The target was a YcaO domain-containing protein from Amycolatopsis, or possibly one domain of it. The site was a helical stretch with both greasy and polar side chains, together with the neighboring loops.

Target sequence: MYMTTVALAATEGAPQRRLDSNLVVDLLWALAAPELGIQHLRVVTGPGRIRLVVFSVAADARSGALAGKSLCENAIRSAPQLRGWYVEPGAADRPVARSD

The binder was a nanobody of 118 residues, numbered here sequentially along the chain.

Starting sequence: EVQLQASGGGLVQPGGSLRLSCAASGITLSNALSSWYRQAPGKQREVVATISKGGYTDYQDSVEGRFTISRDMAKNTVYLQMNSLKPEDTAVYFCNALYYPRGYRDYWGQGTQVTVSS

Predicted complex (target, then binder):
């Protein structure tokens, strides 16, 4: 199991209210494709910023990092509640392999 | 068969109030993320209020403080209380349920017209 982080930022020029972190967790779970292998999500929100810790079952670290990024990019595309947000380029931390 | 039935629209004067209802059958709203959308003539459909499976809410900036989304689990119904209505709120309102667990199924109700005019 891999632990990775993903950061989302609000688009410049529009003040963004802080989203409720639990609403974001629920939304992401509703949109998580089973093949991404996501096991756990932790979300911390602030004004104009969302940080996620994503735990996934993946074949390697690259696949683990892509699972979190893919979830967030799909959610931004699919959920109007996340309009005006984007995945920060290069924001994913190096995945850490975890024993099950 | 899943059905969402939206109702409660009508004509009101500016400053008035309406409560929209969306009764669900075929799914249990405690397992859904529910939203109200609206579409004004010539505009794209937009989300105005959301209540998550866990009961957490979010609102479009233009309606925050005036609109309240809520649920009655015993009636399997989601509501939108709309206060201090403005002409800009004139639209067809739709309820939506994004069903949980992960099936990527969402369901839409038929629209109910809200018109704010003197």
């Amino acid at each position: 199991m891999y632990m990775t982080t993903v950061a989302l930022a609000a688009t410049e020029g529009a003040p963004q209210r802080r989203l409720d972190s639990n609403l974001v967790v629920d939304l992401l779970w509703a949109l998580a494709a089973p093949e991404l292998g996501i096991q756990h999500l932790r979300v911390v929100t602030g004004p104009g910023r969302i940080r996620l810790v994503v735990f996934s079952v993946a074949a390697d670290a690259r696949s683990g990092a892509l699972a979190g990024k893919s979830l967030c990019e799909n959610a931004i595309r699919s959920a109007p509640q996340l309009r005006g947000w984007y995945v920060e380029p290069g924001a994913a931390d190096r995945p850490v392999a975890r024993s099950d | 068969e899943v059905q969402l039935q939206a109702s409660g629209g009508g004509l009101v004067q500016p400053g008035g109030s309406l409560r929209l209802s969306c009764a669900a059958s075929g799914i249990t709203l405690s397992n859904a993320l529910s939203s109200w959308y609206r579409q004004a003539p010539g505009k794209q459909r937009e989300v105005v209020a959301t209540i998550s499976k866990g009961g957490y809410t979010d609102y479009q900036d233009s309606v925050e403080g005036r609109f309240t989304i809520s649920r009655d689990m015993a009636k399997n119904t989601v509501y939108l209380q709309m206060n201090s209505l403005k002409p800009e709120d004139t639209a067809v309102y739709f309820c939506n349920a994004l069903y949980y667990p992960r099936g990527y199924r969402d369901y839409w109700g038929q629209g109910t017209q809200v018109t704010v005019s003197s």

At the start, the nanobody's CDR2 covered the target's D20, N22, L23 and D26 and reached R17. CDR1 touched L27 and Q81, CDR3 lay over W29 through L31 and A33, and the framework met R17 and P80. Every structure and every change in binding came from prediction, not from measurement. Each candidate was built on the best design so far, called the template, and compared with it.

## Candidate 1: Y104W

Y104W, in CDR3, was predicted to diminish binding sharply. The tyrosine had rested against the target's L31 and A33, but with tryptophan the complex could not be modelled reliably. The larger ring may not have fitted, though there were no trustworthy contacts to check this against. The starting design remained the template.

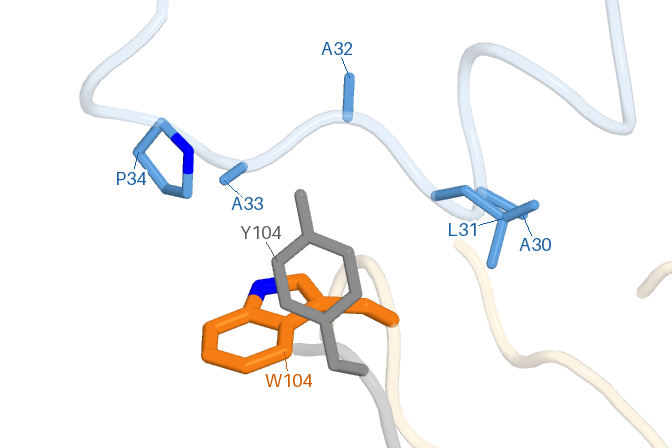
Y104W beside target residues A30 to P34, with the old side chain in gray, the new one in orange and the target's residues in blue. These views use one predicted model apiece and draw its polar contacts as dashes; only those that persist from model to model count as bonds in the text.

## Candidate 2: G54R

With G54R, in CDR2, predicted affinity rose. Glycine could offer the target's D26 only a backbone hydrogen bond. Arginine kept that bond, lay against D26 and formed a salt bridge with it, while the binder's D58 gained contact with the target's L23. Pairing a positive charge with the aspartate was the likely benefit, and R54 entered the template.

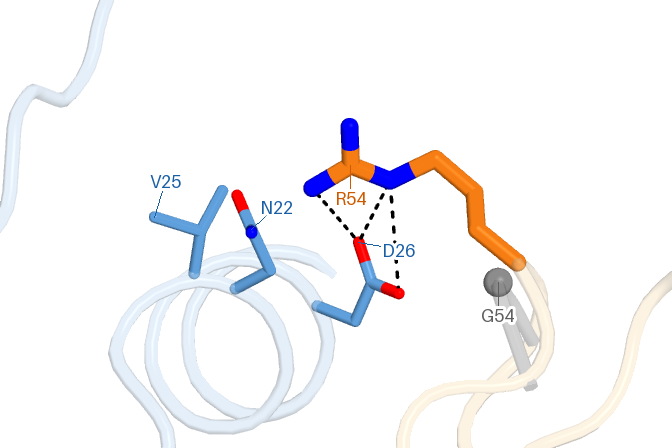
G54R with the target's N22, V25 and D26.

## Candidate 3: L98W

The CDR3 mutation L98W ranked worse. Leucine had nestled against the target's A30 and L31, whereas tryptophan held only L31, and the binder's S35 lost its hydrogen bond to the target's Q81. A broad, rigid ring apparently suited this patch less well than a compact aliphatic side chain, so leucine stayed.

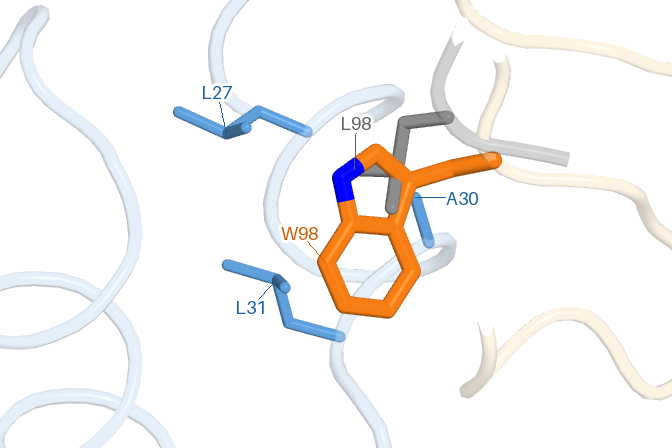
L98W near the target's L27, A30 and L31.

## Candidate 4: D58S

D58S, in CDR2, was predicted to boost binding greatly. It gave up a salt bridge with the target's R17, but serine hydrogen-bonded to Q16 and stayed against L23. In the framework, V47 reached the target's Q81, and D61 made a backbone-to-backbone hydrogen bond with P15, although R54 lost its backbone bond to D26.

A carboxylate is costly to strip of water, so removing one beside the greasy L23 may have let the binder settle more favorably. This candidate became the template.

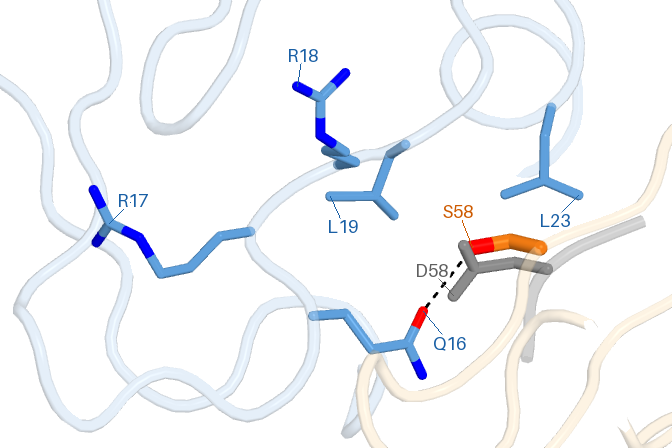
D58S among the target's Q16, R17, L19 and L23.

## Candidate 5: S58G

Trimming the same position further, with S58G, left predicted affinity about the same. Glycine only grazed the target's Q16 and L23, yet losing serine's hydrogen bond carried no clear cost. That suggested the earlier gain owed more to removing aspartate than to adding a hydroxyl. The template kept S58.

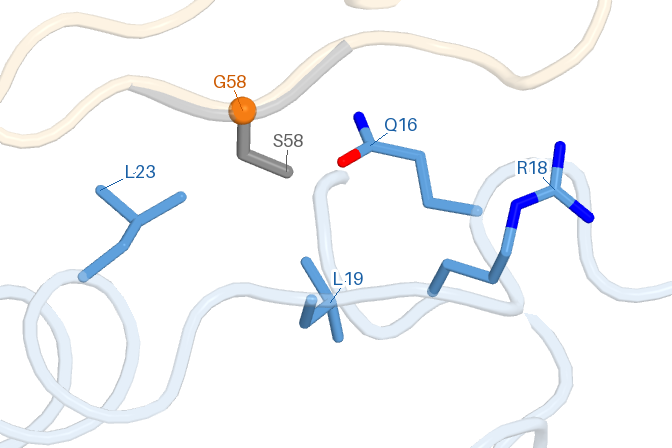
S58G with the target's Q16, L19 and L23.

## Candidate 6: S52Y and R54W

Two CDR2 mutations together, S52Y and R54W, ranked far worse. The serine had hydrogen-bonded to the target's D26, and the arginine had paired with its charge. With bulky aromatics in both places, no dependable binding arrangement emerged. Crowding and the loss of polar partners were both plausible causes, but the blame could not be divided between the mutations. Neither was kept.

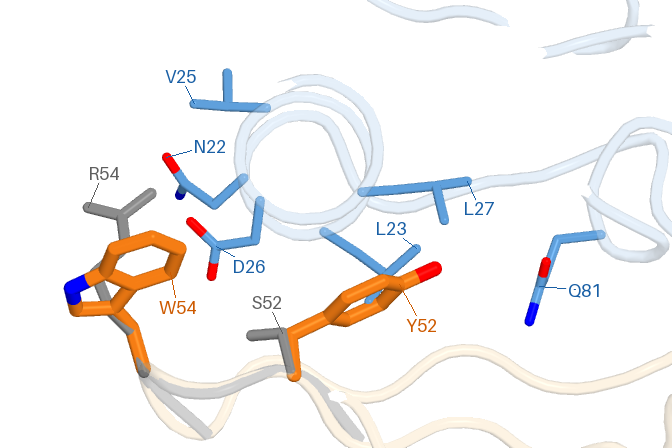
S52Y and R54W laid onto the earlier design's pose, near the target's N22, L23, D26 and L27.

## Candidate 7: Y59H and Y104R

Combining Y59H in CDR2 with Y104R in CDR3 raised predicted affinity. Histidine, like the tyrosine before it, merely brushed the target's Q16. Position 104 traded contact with L31 for a hydrogen bond to the backbone of A30, a natural role for arginine near the end of a helix, where carbonyls often lack partners.

The binder's D61 also settled against the target's P15 and Q16, while L98 lost touch with A30. Neither mutation was tested alone, so the credit belonged to the pair, and both joined the template.

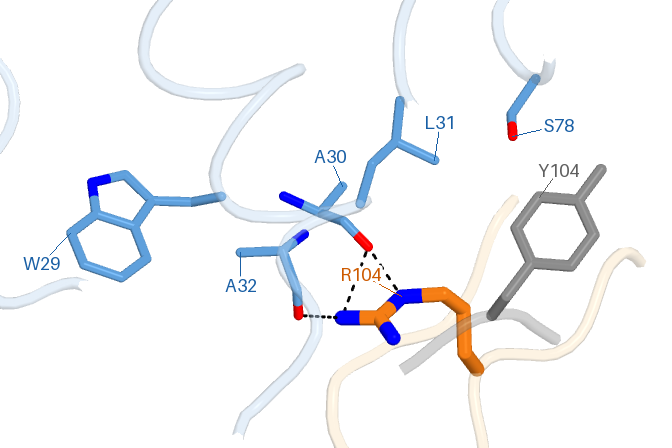
Y104R with the target's W29, A30, L31 and A32.

## Candidate 8: Y56Q

Predicted affinity fell steeply with Y56Q, in CDR2. The tyrosine ring had spread across the target's D20, N22 and L23, and glutamine retained only D20. The binder's R54 lay less snugly against D26, and D61 slipped off P15. New contacts from the binder's L33, S52 and K53 did not compensate. The broad aromatic face seemed to matter, and Y56 stayed.

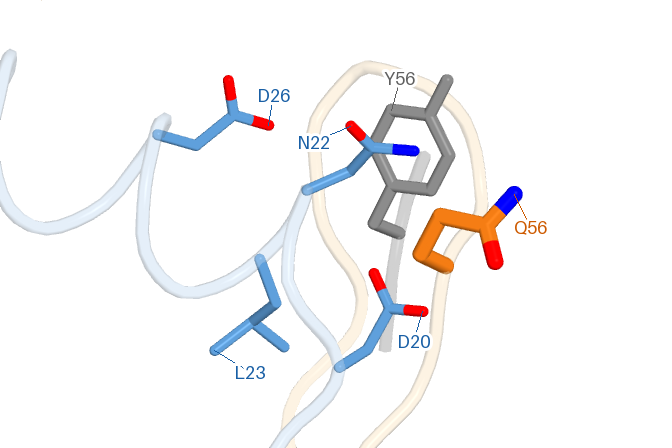
Y56Q over the target's D20, N22 and L23.

## Candidate 9: R54S

R54S, also in CDR2, was predicted to diminish binding. Serine hydrogen-bonded to the target's D26 through both its side chain and its backbone, but the salt bridge and close packing disappeared, as did the contact between the binder's D61 and the target's P15. Neutral hydrogen bonds were apparently no substitute for a charged partner, and the template was unchanged.

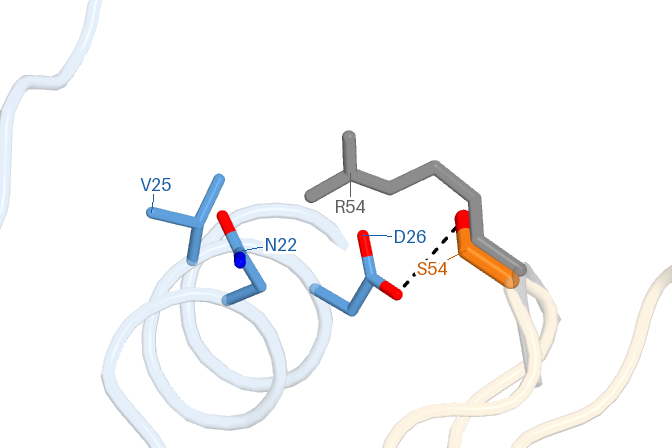
R54S beside the target's N22, V25 and D26.

## Candidate 10: Y56R and R104S

A candidate carrying Y56R in CDR2 and R104S in CDR3 ranked far worse. Arginine at 56 touched the target's N22 and L23 but left D20, forming no salt bridge despite the opposite charges. Serine at 104 lost the bond to the A30 backbone and found no lasting contact, and the binder's D61 loosened from P15 and Q16. Either mutation could have driven the decline, and both were dropped.

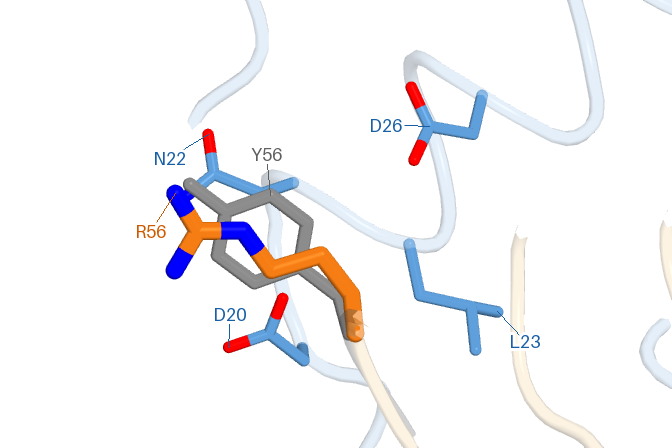
Y56R near the target's D20, N22 and L23.

## Candidate 11: S58Y

S58Y, in CDR2, made no appreciable difference to predicted binding. Tyrosine gave up the hydrogen bond to the target's Q16 but lay against L19, L23 and Q81. The binder's D61 formed a salt bridge with R17 while losing its backbone bond to P15 and its contact with Q16, and Q60 left P15. Gains and losses seemed to cancel, so S58 remained. Neutral residues of very different sizes had now fared alike here.

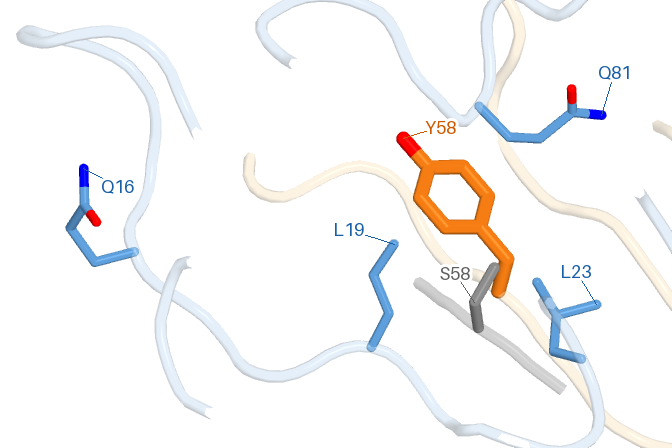
S58Y among the target's Q16, L19, L23 and Q81.

## Candidate 12: R54M

With the CDR2 mutation R54M, predicted affinity fell. Methionine, long and flexible like arginine, still lay against the target's D26, but could not form a salt bridge. Because that was the only contact lost, this comparison pointed most directly to the value of the charge. R54 was retained.

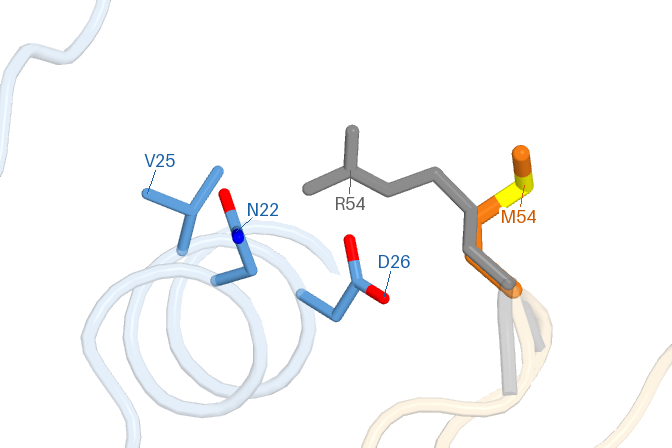
R54M with the target's N22, V25 and D26.

## Candidate 13: S35E

S35E, in CDR1, ranked about level with the template. Serine by now scarcely reached the target's Q81, and the longer glutamate hydrogen-bonded to it. In CDR3, L98 regained contact with the target's A30, and G103 bonded to that residue's backbone as R104 let go. The new bond to Q81 may only have repaid the cost of bringing a charge into the interface. Serine stayed.

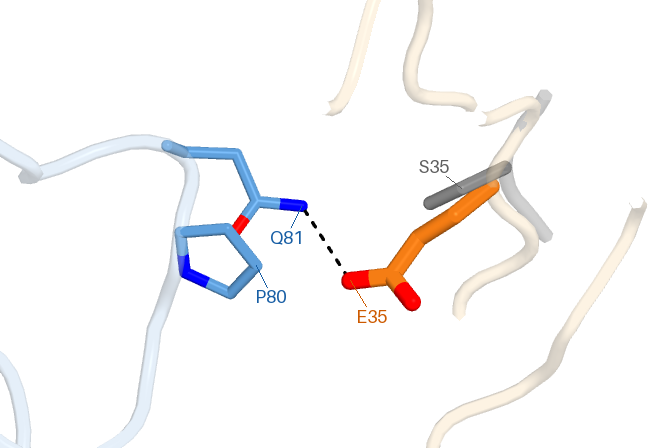
S35E next to the target's P80 and Q81.

## Candidate 14: R54L

Placing leucine in CDR2, with R54L, was predicted to diminish binding. Where arginine had lain along the target's D26 and paired with it, leucine hardly made contact, and the binder's D61 again lost P15. A branched hydrocarbon has little to offer a carboxylate, which probably explained the result. The mutation was set aside.

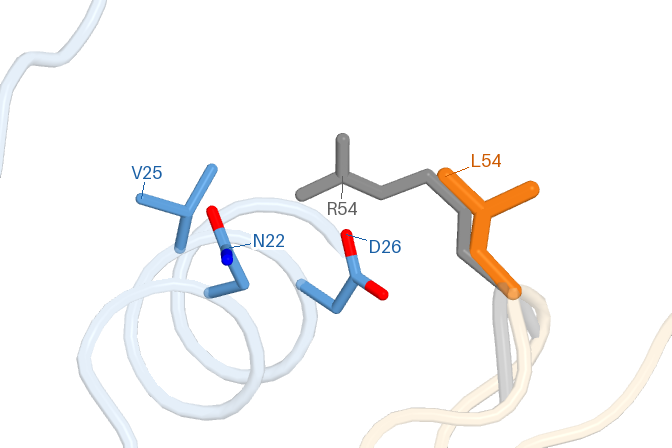
R54L facing the target's N22, V25 and D26.

## Candidate 15: S52G and R54L

The CDR2 pair S52G and R54L ranked worse. Both the hydrogen bond and the salt bridge to the target's D26 vanished, although the binder's L33 and the backbone of K53 picked up contacts with it. The binder's S58 left Q16 and L23 for the backbone of D20, and D61 lost P15. Since R54L alone had already ranked worse, this said little about glycine except that it offered no rescue. The template stood.

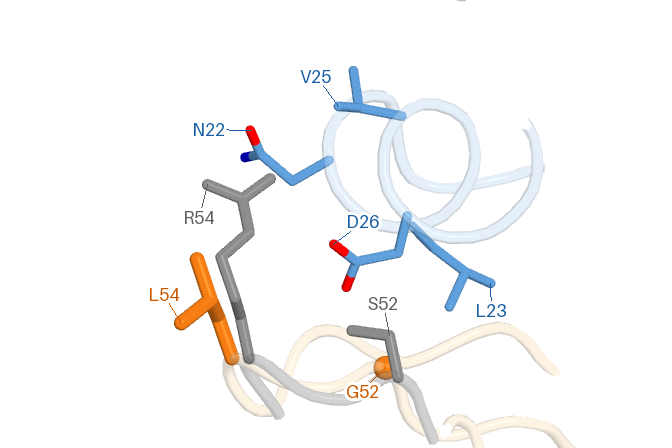
S52G and R54L near the target's N22, L23 and D26.

## Candidate 16: L33V

Predicted affinity fell with L33V, in CDR1. Leucine had leaned on the target's L27, while valine, one carbon shorter, only skimmed D26, L27 and A30. The binder's T50 gained contact with Q81, but apparently not enough to offset the lost hydrophobic fit. L33 was kept.

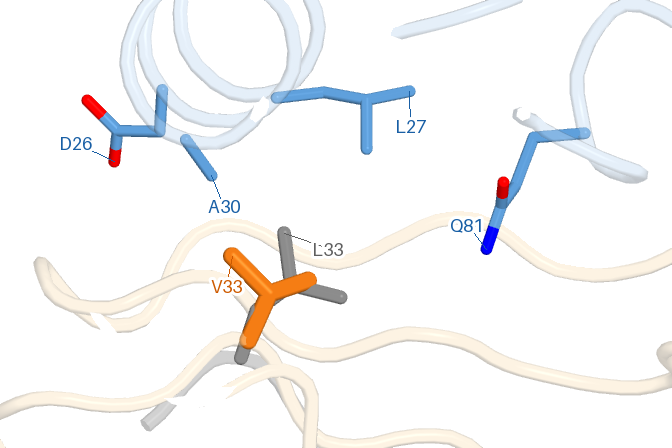
L33V with the target's D26, L27 and A30.

## Candidate 17: Y56W

Y56W, in CDR2, left predicted affinity essentially unchanged. Tryptophan gave up the target's D20 but still covered N22 and L23. Arginine had touched those same residues in a much poorer candidate, though alongside another mutation. Taken with the glutamine result, this suggested that an aromatic face served well here, with no advantage from a larger one. The template kept tyrosine.

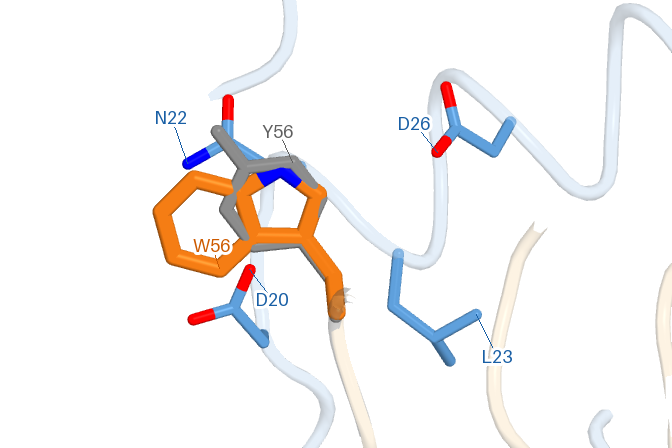
Y56W over the target's D20, N22 and L23.

## The resulting design

The best design was candidate 7, carrying G54R, D58S, Y59H and Y104R. It ranked far better than the starting nanobody, and its interface was predicted with confidence.

Final sequence: EVQLQASGGGLVQPGGSLRLSCAASGITLSNALSSWYRQAPGKQREVVATISKRGYTSHQDSVEGRFTISRDMAKNTVYLQMNSLKPEDTAVYFCNALYYPRGRRDYWGQGTQVTVSS

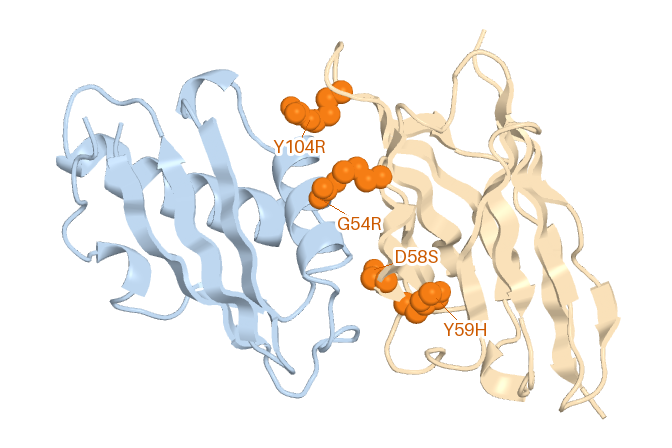
The whole final complex, with the target in pale blue, the binder in pale orange and the side chains that differ from the start as orange spheres.

## What this target wants

The predictions favored a binder anchored by CDR2. They preferred arginine at 54, paired with the target's D26 and supported by serine at 52, and an aromatic ring at 56 over N22 and L23. At 58, serine, glycine and tyrosine fared alike, and serine far outranked aspartate despite the lost salt bridge.

Further along the helix, they favored leucine at 33, reaching the target's L27, and leucine over tryptophan at 98. Arginine at 104 bonded to the backbone of A30, though its benefit was seen only together with H59. The binder's Y100 against A30, Y37, V47 and T50 around P80 and Q81, and Q60 and D61 along the P15 to R17 loop completed the modelled interface, but were never varied.

The predictions argued against uncharged residues at 54, glutamine at 56, aspartate at 58, shortening L33, tryptophan at 98 or 104, and bulky rings at 52 and 54 together. They favored charge where it met the target's D26, and side chains sized to fit the greasy face of the helix.